# A minibinder against a Bradyrhizobium DUF3459 protein

This site asked a binder to cover a patch of leucines and isoleucines while also accommodating the tyrosines, arginines and backbone groups around it. Burying nonpolar surface is generally favorable, but polar groups buried alongside it need partners. The target was a DUF3459 domain-containing protein from Bradyrhizobium sp. STM 3843, possibly a single domain of it, and the binder was a 92-residue minibinder.

Target sequence: MLNLYRELIALRRRTPCLTSGDYIPLRARNDLLTYLRVLGRDELVIVLNLVNEPRRWECEGPATCLLSTDRHQQRHALNGPVQLQANEGLIVARRHTSG

Starting binder: QSDVEDLAALANLTQAEEDENGRPVISLFAEPLSDDRILFFFEDEDGGIETVVFDRDADGNFVATPREADASERYAERARRRLRRMRERAAQ

Predicted structure:
């Protein structure tokens, strides 16, 4: 709890998109709440699993998971389906490929 | 220690409180109402404010519980009052 909070504060400090980025609300789908923070070409997807059951989220394109609230998960590179655990939240940086 | 409390922290530390012009906006926000109740506010697809209330069950786990329409509207109005206070502070 305290360690996660410190990690979130540190991430916010070093991530301009989280402090100055635009907010784009997204739809609740499959009991997942998603929204975007956007600054220039930088795009962060925040995904919250609001239910106490696993839920599948489809990650569009290559991305990097910057943080998961589930400390047992070692999520890094993402592309395509992701199984979020019960009540798991993610911060995901979208990676744009030129090809 | 609860997964829902971690979700609340994530929501609050990733939310936007201002638009590009410095004006207050509601994004996703989570508010602990007590040790056993957490309220999430978020914008729905129609641009209105939606709320989800998590209550701690007998096993100590937060679970989203349905609310009566009157209760849901009171929580939505709570979010609107928060926005109004933010706007008043910005106007000083």

All structures and outcomes here came from computation, and none was checked by experiment. Every mutation was made in the binder, and each variant was built on and compared with the working design, meaning the best so far.

## Helix 1 and the adjoining strands

The first variant combined Q1T, V4L, D6Y and F42S. Binder Q1 had grazed target M1, V4 had rested on target N87, D6 on target L4 and T69, and F42 on target L33. Predicted binding was sharply reduced. No reliable pose emerged, so the damage could not be traced to any one mutation.

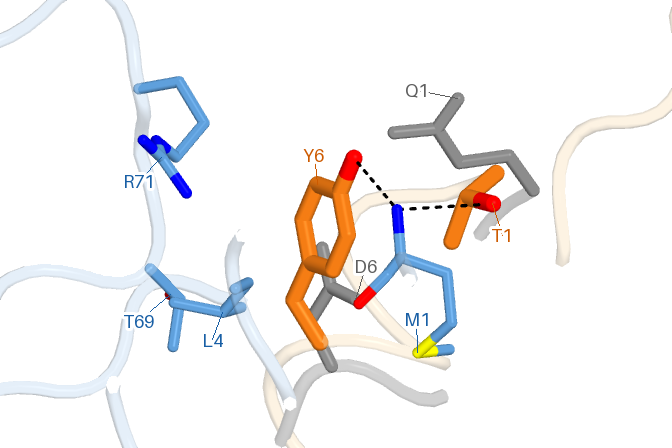
D6Y and Q1T near target M1, L4, T69 and R71, with old side chains in gray, new ones in orange and target residues in blue. Each close-up shows one of several predicted models, with close polar atoms joined by dashes; the text counts only contacts that most of the models share.

L10Q, T14A, L28H and F54I came next. Binder L10 had nestled among target L48, T69, G89, L90 and I91. Binder T14 had touched target L18, I46 and I91, with a hydrogen bond to Y35 and a backbone bond to R37. Binder L28 had covered target L33, Y35 and L48, and binder F54 had met target L50. The variant ranked far worse. Its placement was uncertain, but polar groups on a greasy patch and the loss of the threonine hydroxyl were plausible costs.

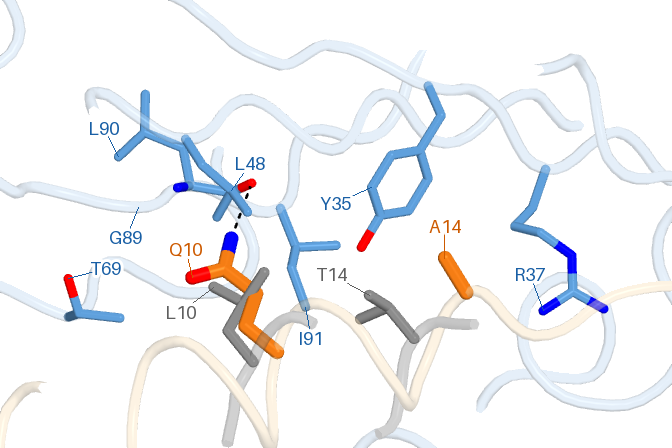
L10Q and T14A with target Y35, R37, L48, T69 and G89 to I91.

D3P was paired with L13I. Binder D3 had only brushed target A86 and N87, while binder L13 had lain against target Y5, L8 and I9, with a backbone hydrogen bond to R12. The pair came out ahead in the prediction and became the working design. Proline stayed peripheral, and isoleucine kept the backbone bond while trading packing on target Y5 for R12. Binder S27 gained a backbone bond to target Y23, and binder L10 lost touch with target L48. Proline may have suited the start of the helix, though neither mutation was tried alone.

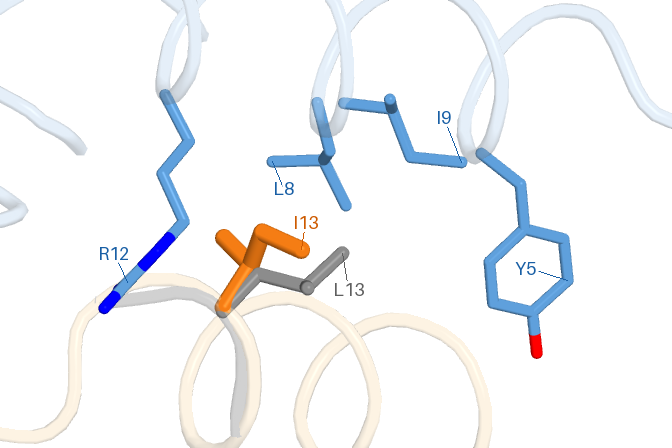
L13I beside target Y5, L8, I9 and R12.

Another variant carried E5A, L7P, A16S and E20Q. Binder E5 had had no steady partner, L7 had contacted target L48 and N87, A16 had met target Y23 and R37, and E20 had sat near the like-charged target D22. The predicted effect was strongly negative. No dependable complex was obtained. Proline inside helix 1 was a natural suspect, although the other mutations could have contributed.

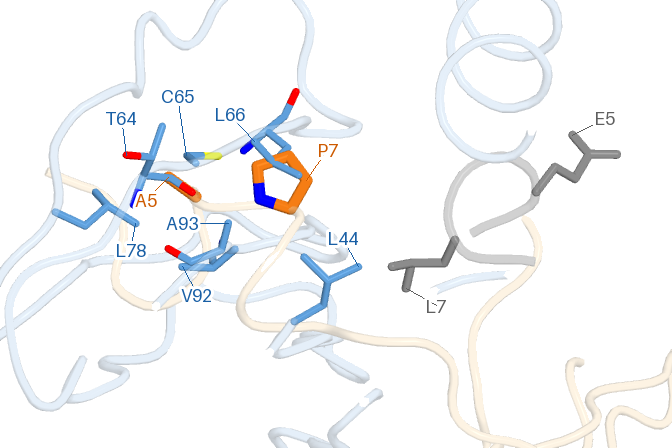
L7P and E5A, laid onto the earlier design's pose, with target L44, T64, C65, L66, L78, V92 and A93.

P3L, L10Y, T14L and L28V were then combined. Binder P3 had skimmed target A86 and N87, L10 had occupied the patch around target I91, T14 had hydrogen-bonded to target Y35 and R37, and L28 had covered target L33, Y35 and L48. This variant ranked much worse and could not be placed with confidence. Larger side chains at binder positions 10 and 14 may have overfilled the site, and leucine lacked threonine's hydroxyl.

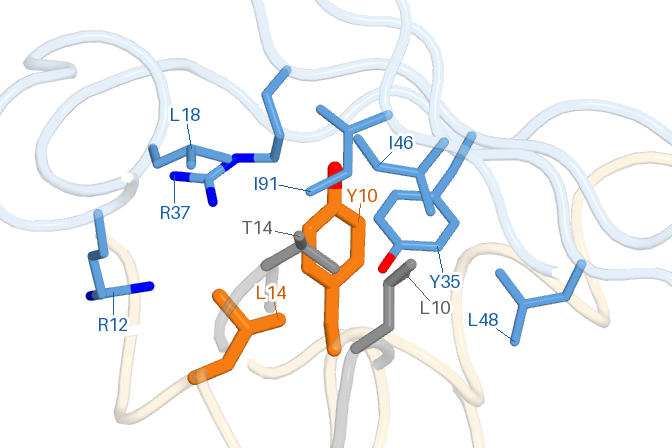
L10Y and T14L, laid onto the earlier design's pose, with target R12, L18, Y35, R37, I46, L48 and I91.

## The face of helix 1

D6N removed the charge from a binder residue lying against target L4 and T69. Predicted binding was essentially unchanged, and the mutation was not kept. Asparagine made the same contacts, suggesting that the charge mattered little.

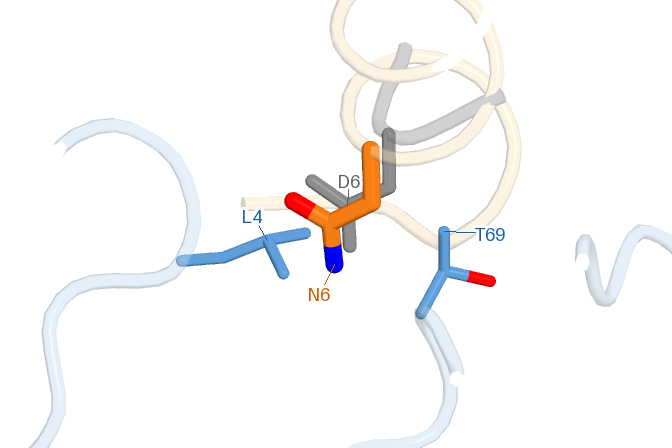
D6N next to target L4 and T69.

I13P replaced the binder isoleucine that had touched target L8, I9 and R12 and formed a backbone bond to R12. The variant was expected to be a far weaker binder. It gave no trustworthy pose. Proline lacks an amide hydrogen and probably distorted the end of the helix, where the backbone itself engaged the target.

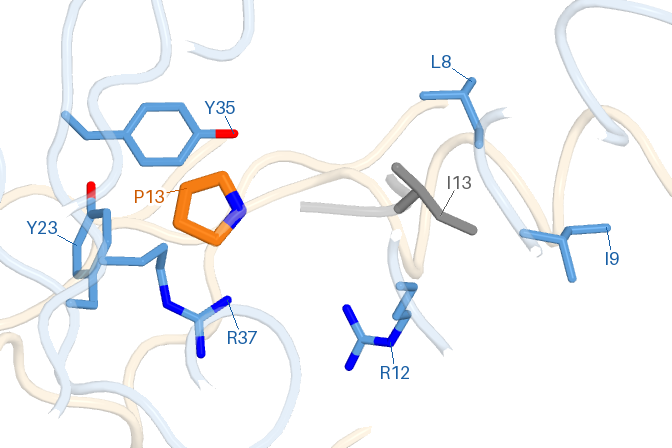
I13P, laid onto the earlier design's pose, with target L8, I9, R12, Y23, Y35 and R37.

L7S shortened the binder leucine that had rested on target L48 and N87. It fell well behind in the prediction. Serine hydrogen-bonded to the backbone of target N87 but no longer covered L48. Despite new packing on target M1 and L50, other interactions disappeared, including a salt bridge between binder E17 and target R12. The new hydrogen bond apparently could not replace the nonpolar contact.

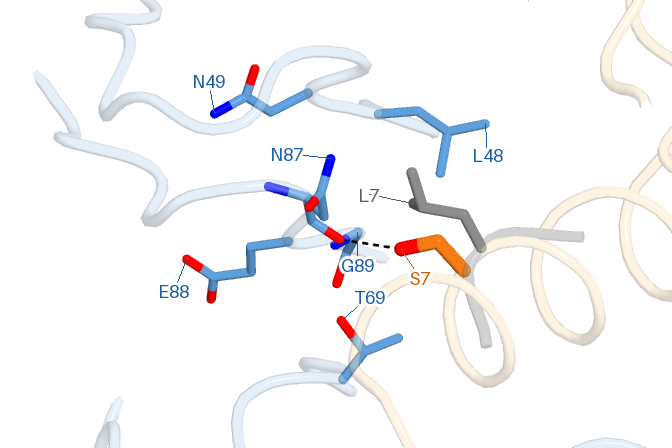
L7S among target L48, N49, T69 and N87 to G89.

L7K put a long, charged side chain in place of that same leucine. The predicted effect was large and negative. Lysine reached both target L48 and N87 and hydrogen-bonded to N87 and the N49 backbone. However, the binder shifted, losing the salt bridge to target R12 and the backbone bond from binder Q15 to target R37. Together with serine, this suggested that the position needed a nonpolar side chain more than additional polar partners.

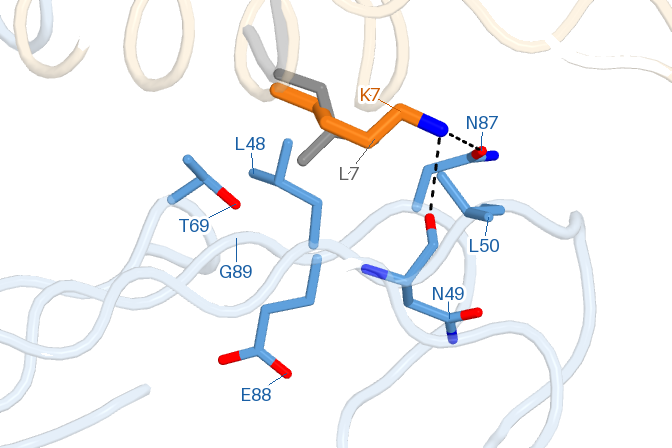
L7K among target L48 to L50, T69 and N87 to G89.

## The loops and the surface around target Y23 and Y35

E45Y altered a binder loop residue that had only grazed target P25 and R27. The variant ranked about the same and was not adopted. Tyrosine settled against target R27, but this contact at the rim seemed to add little.

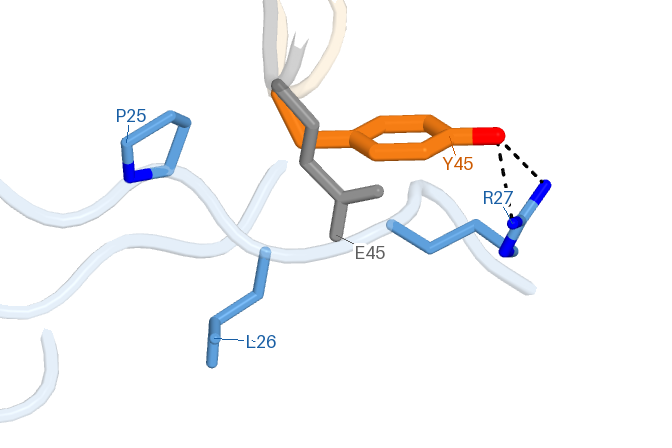
E45Y near target P25, L26 and R27.

D6N returned alongside I13L, L28V and A58E. Binder D6 had contacted target L4 and T69, I13 had met target L8, I9 and R12, L28 had covered target L33, Y35 and L48, and A58 had had no steady partner. Predicted binding was improved, and all four mutations entered the working design. The restored leucine regained target Y5, valine kept only target Y35, and asparagine preserved the old contacts. Binder E58 found no partner, while binder E45 now leaned on target R27. No single mutation could be credited, but valine at position 28 was evidently tolerable.

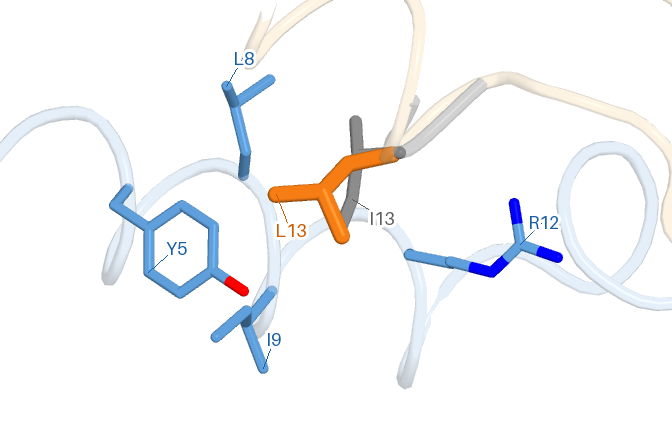
I13L beside target Y5, L8, I9 and R12.

The next variant comprised E5I, A16Y, V28L and D44M. Binder E5 had had no lasting contact, A16 had brushed target G21, Y23 and R37, V28 had rested on target Y35, and D44 had grazed target P25. It ranked worse. Tyrosine made a backbone bond to target R12, leucine reached only target Y35, and the other two stayed marginal. Binder Q15 and S27 lost their backbone bonds to target R37 and Y23, respectively, perhaps because the loop had to accommodate the ring.

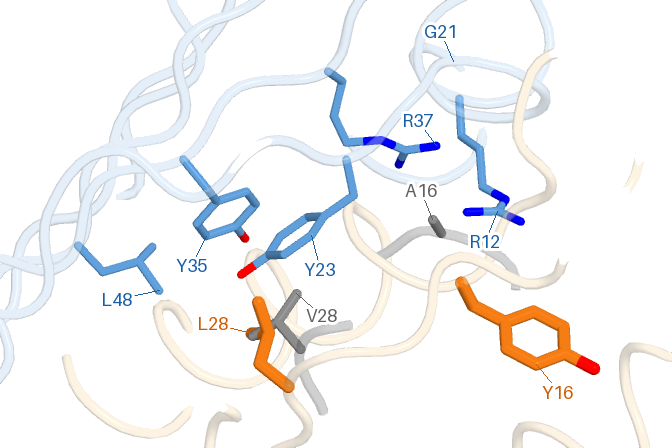
V28L and A16Y with target R12, G21, Y23, Y35, R37 and L48.

V4I, A11K, E20F and E45D followed. Binder V4 had contacted target N87, A11 had lightly touched target Y35 and L48, E20 had skimmed target D22, and E45 had leaned on target R27. Predicted binding was greatly reduced. With no credible pose, the cause remained open, although lysine at position 11 may have forced bulk and charge into a narrow gap.

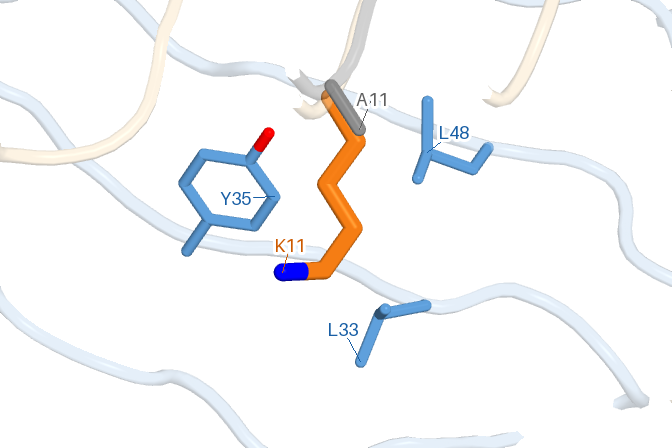
A11K near target L33, Y35 and L48.

Q1W, A11F, A16W and E45D were tried together. Binder Q1 had grazed target M1, the two alanines had sat close to target Y35 and Y23, respectively, and binder E45 had met target R27. The variant came out far behind in the prediction. Binder W1 reached target Y5, F11 pressed on target Y35, W16 made a backbone bond to target R12, and D45 lost contact. The pose moved, separating binder L10 from target L8 and L90, and binder V4 from target N87. The rings may have wedged the helix out of its seat.

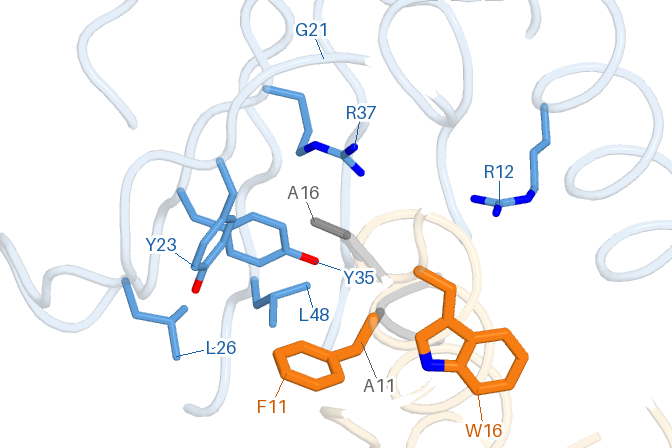
A16W and A11F with target R12, G21, Y23, L26, Y35, R37 and L48.

A16F, on its own, enlarged the binder alanine that had brushed target G21, Y23 and R37. It was expected to be a weaker binder. Phenylalanine lay against all of those residues and target D22, so the contacts alone did not explain the decline. A ring may have crowded this polar edge, consistent with the tyrosine and tryptophan variants.

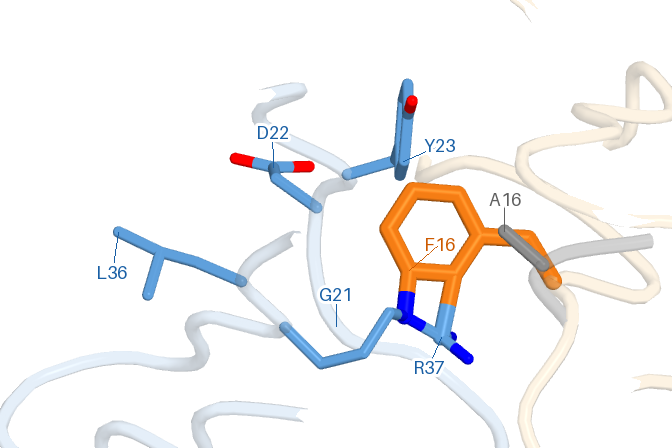
A16F beside target G21 to Y23, L36 and R37.

S27L replaced a binder serine that had touched target Y23 and formed a backbone bond to it. The predicted effect was negative. Leucine spread across target Y23, P25 and Y35, but binder positions 27 and 43 both lost their backbone bonds to Y23, and binder E45 left target R27. The larger side chain probably obstructed the close approach those bonds required.

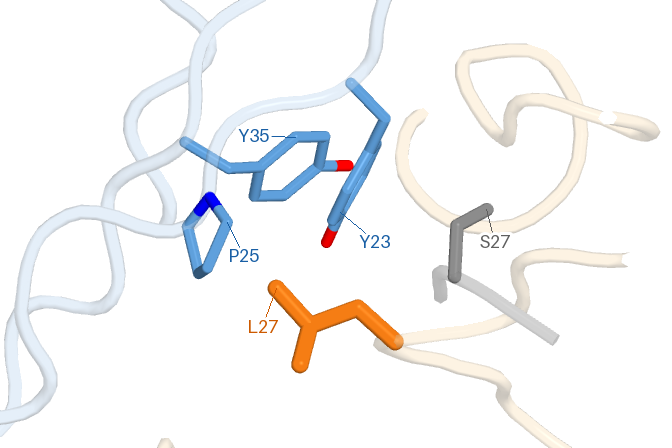
S27L against target Y23, P25 and Y35.

## Strand 3 and the loops flanking helix 1

T51V changed a residue in binder strand 3 that had no steady target contact. The variant ranked better and became the working design. Valine also stayed clear of the target, and binder L10 lost its contact with target L8, so the interface offered no explanation. Swapping a hydroxyl for a methyl group may have helped the binder's own fold.

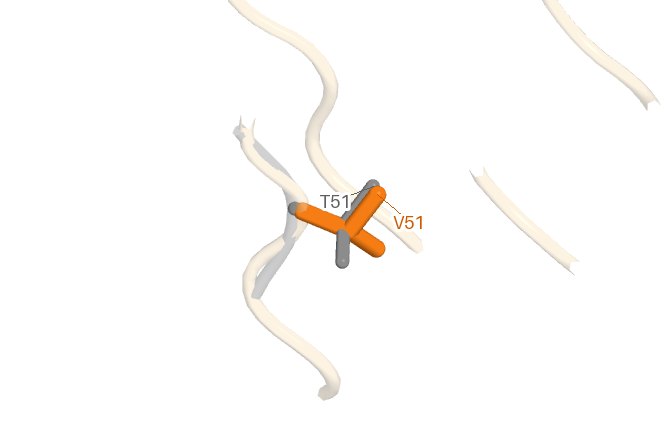
T51V, with no target residue close enough to be drawn.

S2W was combined with Q15E. Binder S2 had had no regular partner, while binder Q15 had made backbone bonds to target R12 and R37. Predicted binding was reduced. Glutamate kept those bonds but formed no salt bridge with either arginine, and tryptophan took over the contact with target M1 from binder Q1. Neither appeared to add much, and the reason for the decline was unclear.

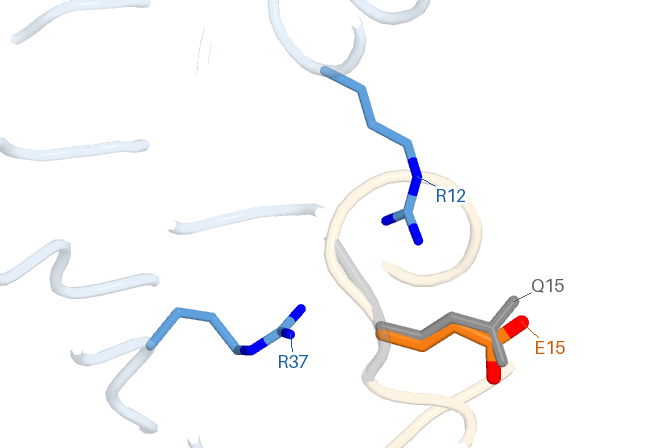
Q15E with target R12 and R37.

## What the predictions favored at this site

The best design overall was the T51V variant, which also carried D3P, D6N, L28V and A58E, with leucine restored at position 13. It ranked far better than the starting binder, and its interface was predicted with confidence.

Final binder: QSPVENLAALANLTQAEEDENGRPVISVFAEPLSDDRILFFFEDEDGGIEVVVFDRDEDGNFVATPREADASERYAERARRRLRRMRERAAQ

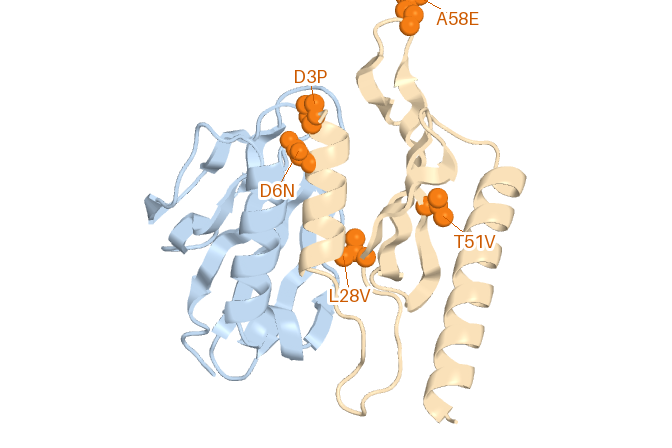
The final complex, with the target in pale blue, the binder in pale orange and side chains that differ from the start as orange spheres.

The predictions favored an intact helix 1 with an aliphatic face. Binder L7 covered target L48, L10 sat among target I46, L48 and G89 to I91, and leucine or isoleucine at position 13 met target L8 and I9. Binder T14 combined nonpolar packing with a hydrogen bond to target Y35. Positions 10 and 14 were changed only in groups, so the case for keeping them rested largely on their contacts.

Around that core, the preferred designs kept backbone bonds from binder positions 13 to 15 to target R12 and R37, and from positions 27 and 43 to target Y23. Small residues suited binder positions 16 and 27, and probably 11. Binder V28, F42 and F54 supplied nonpolar cover for target Y35, L33 and L50, respectively, while position 6 accepted aspartate or asparagine. The predictions argued against proline beyond the start of helix 1, polar or charged side chains at position 7, and bulk that gained local contacts at the expense of backbone hydrogen bonds.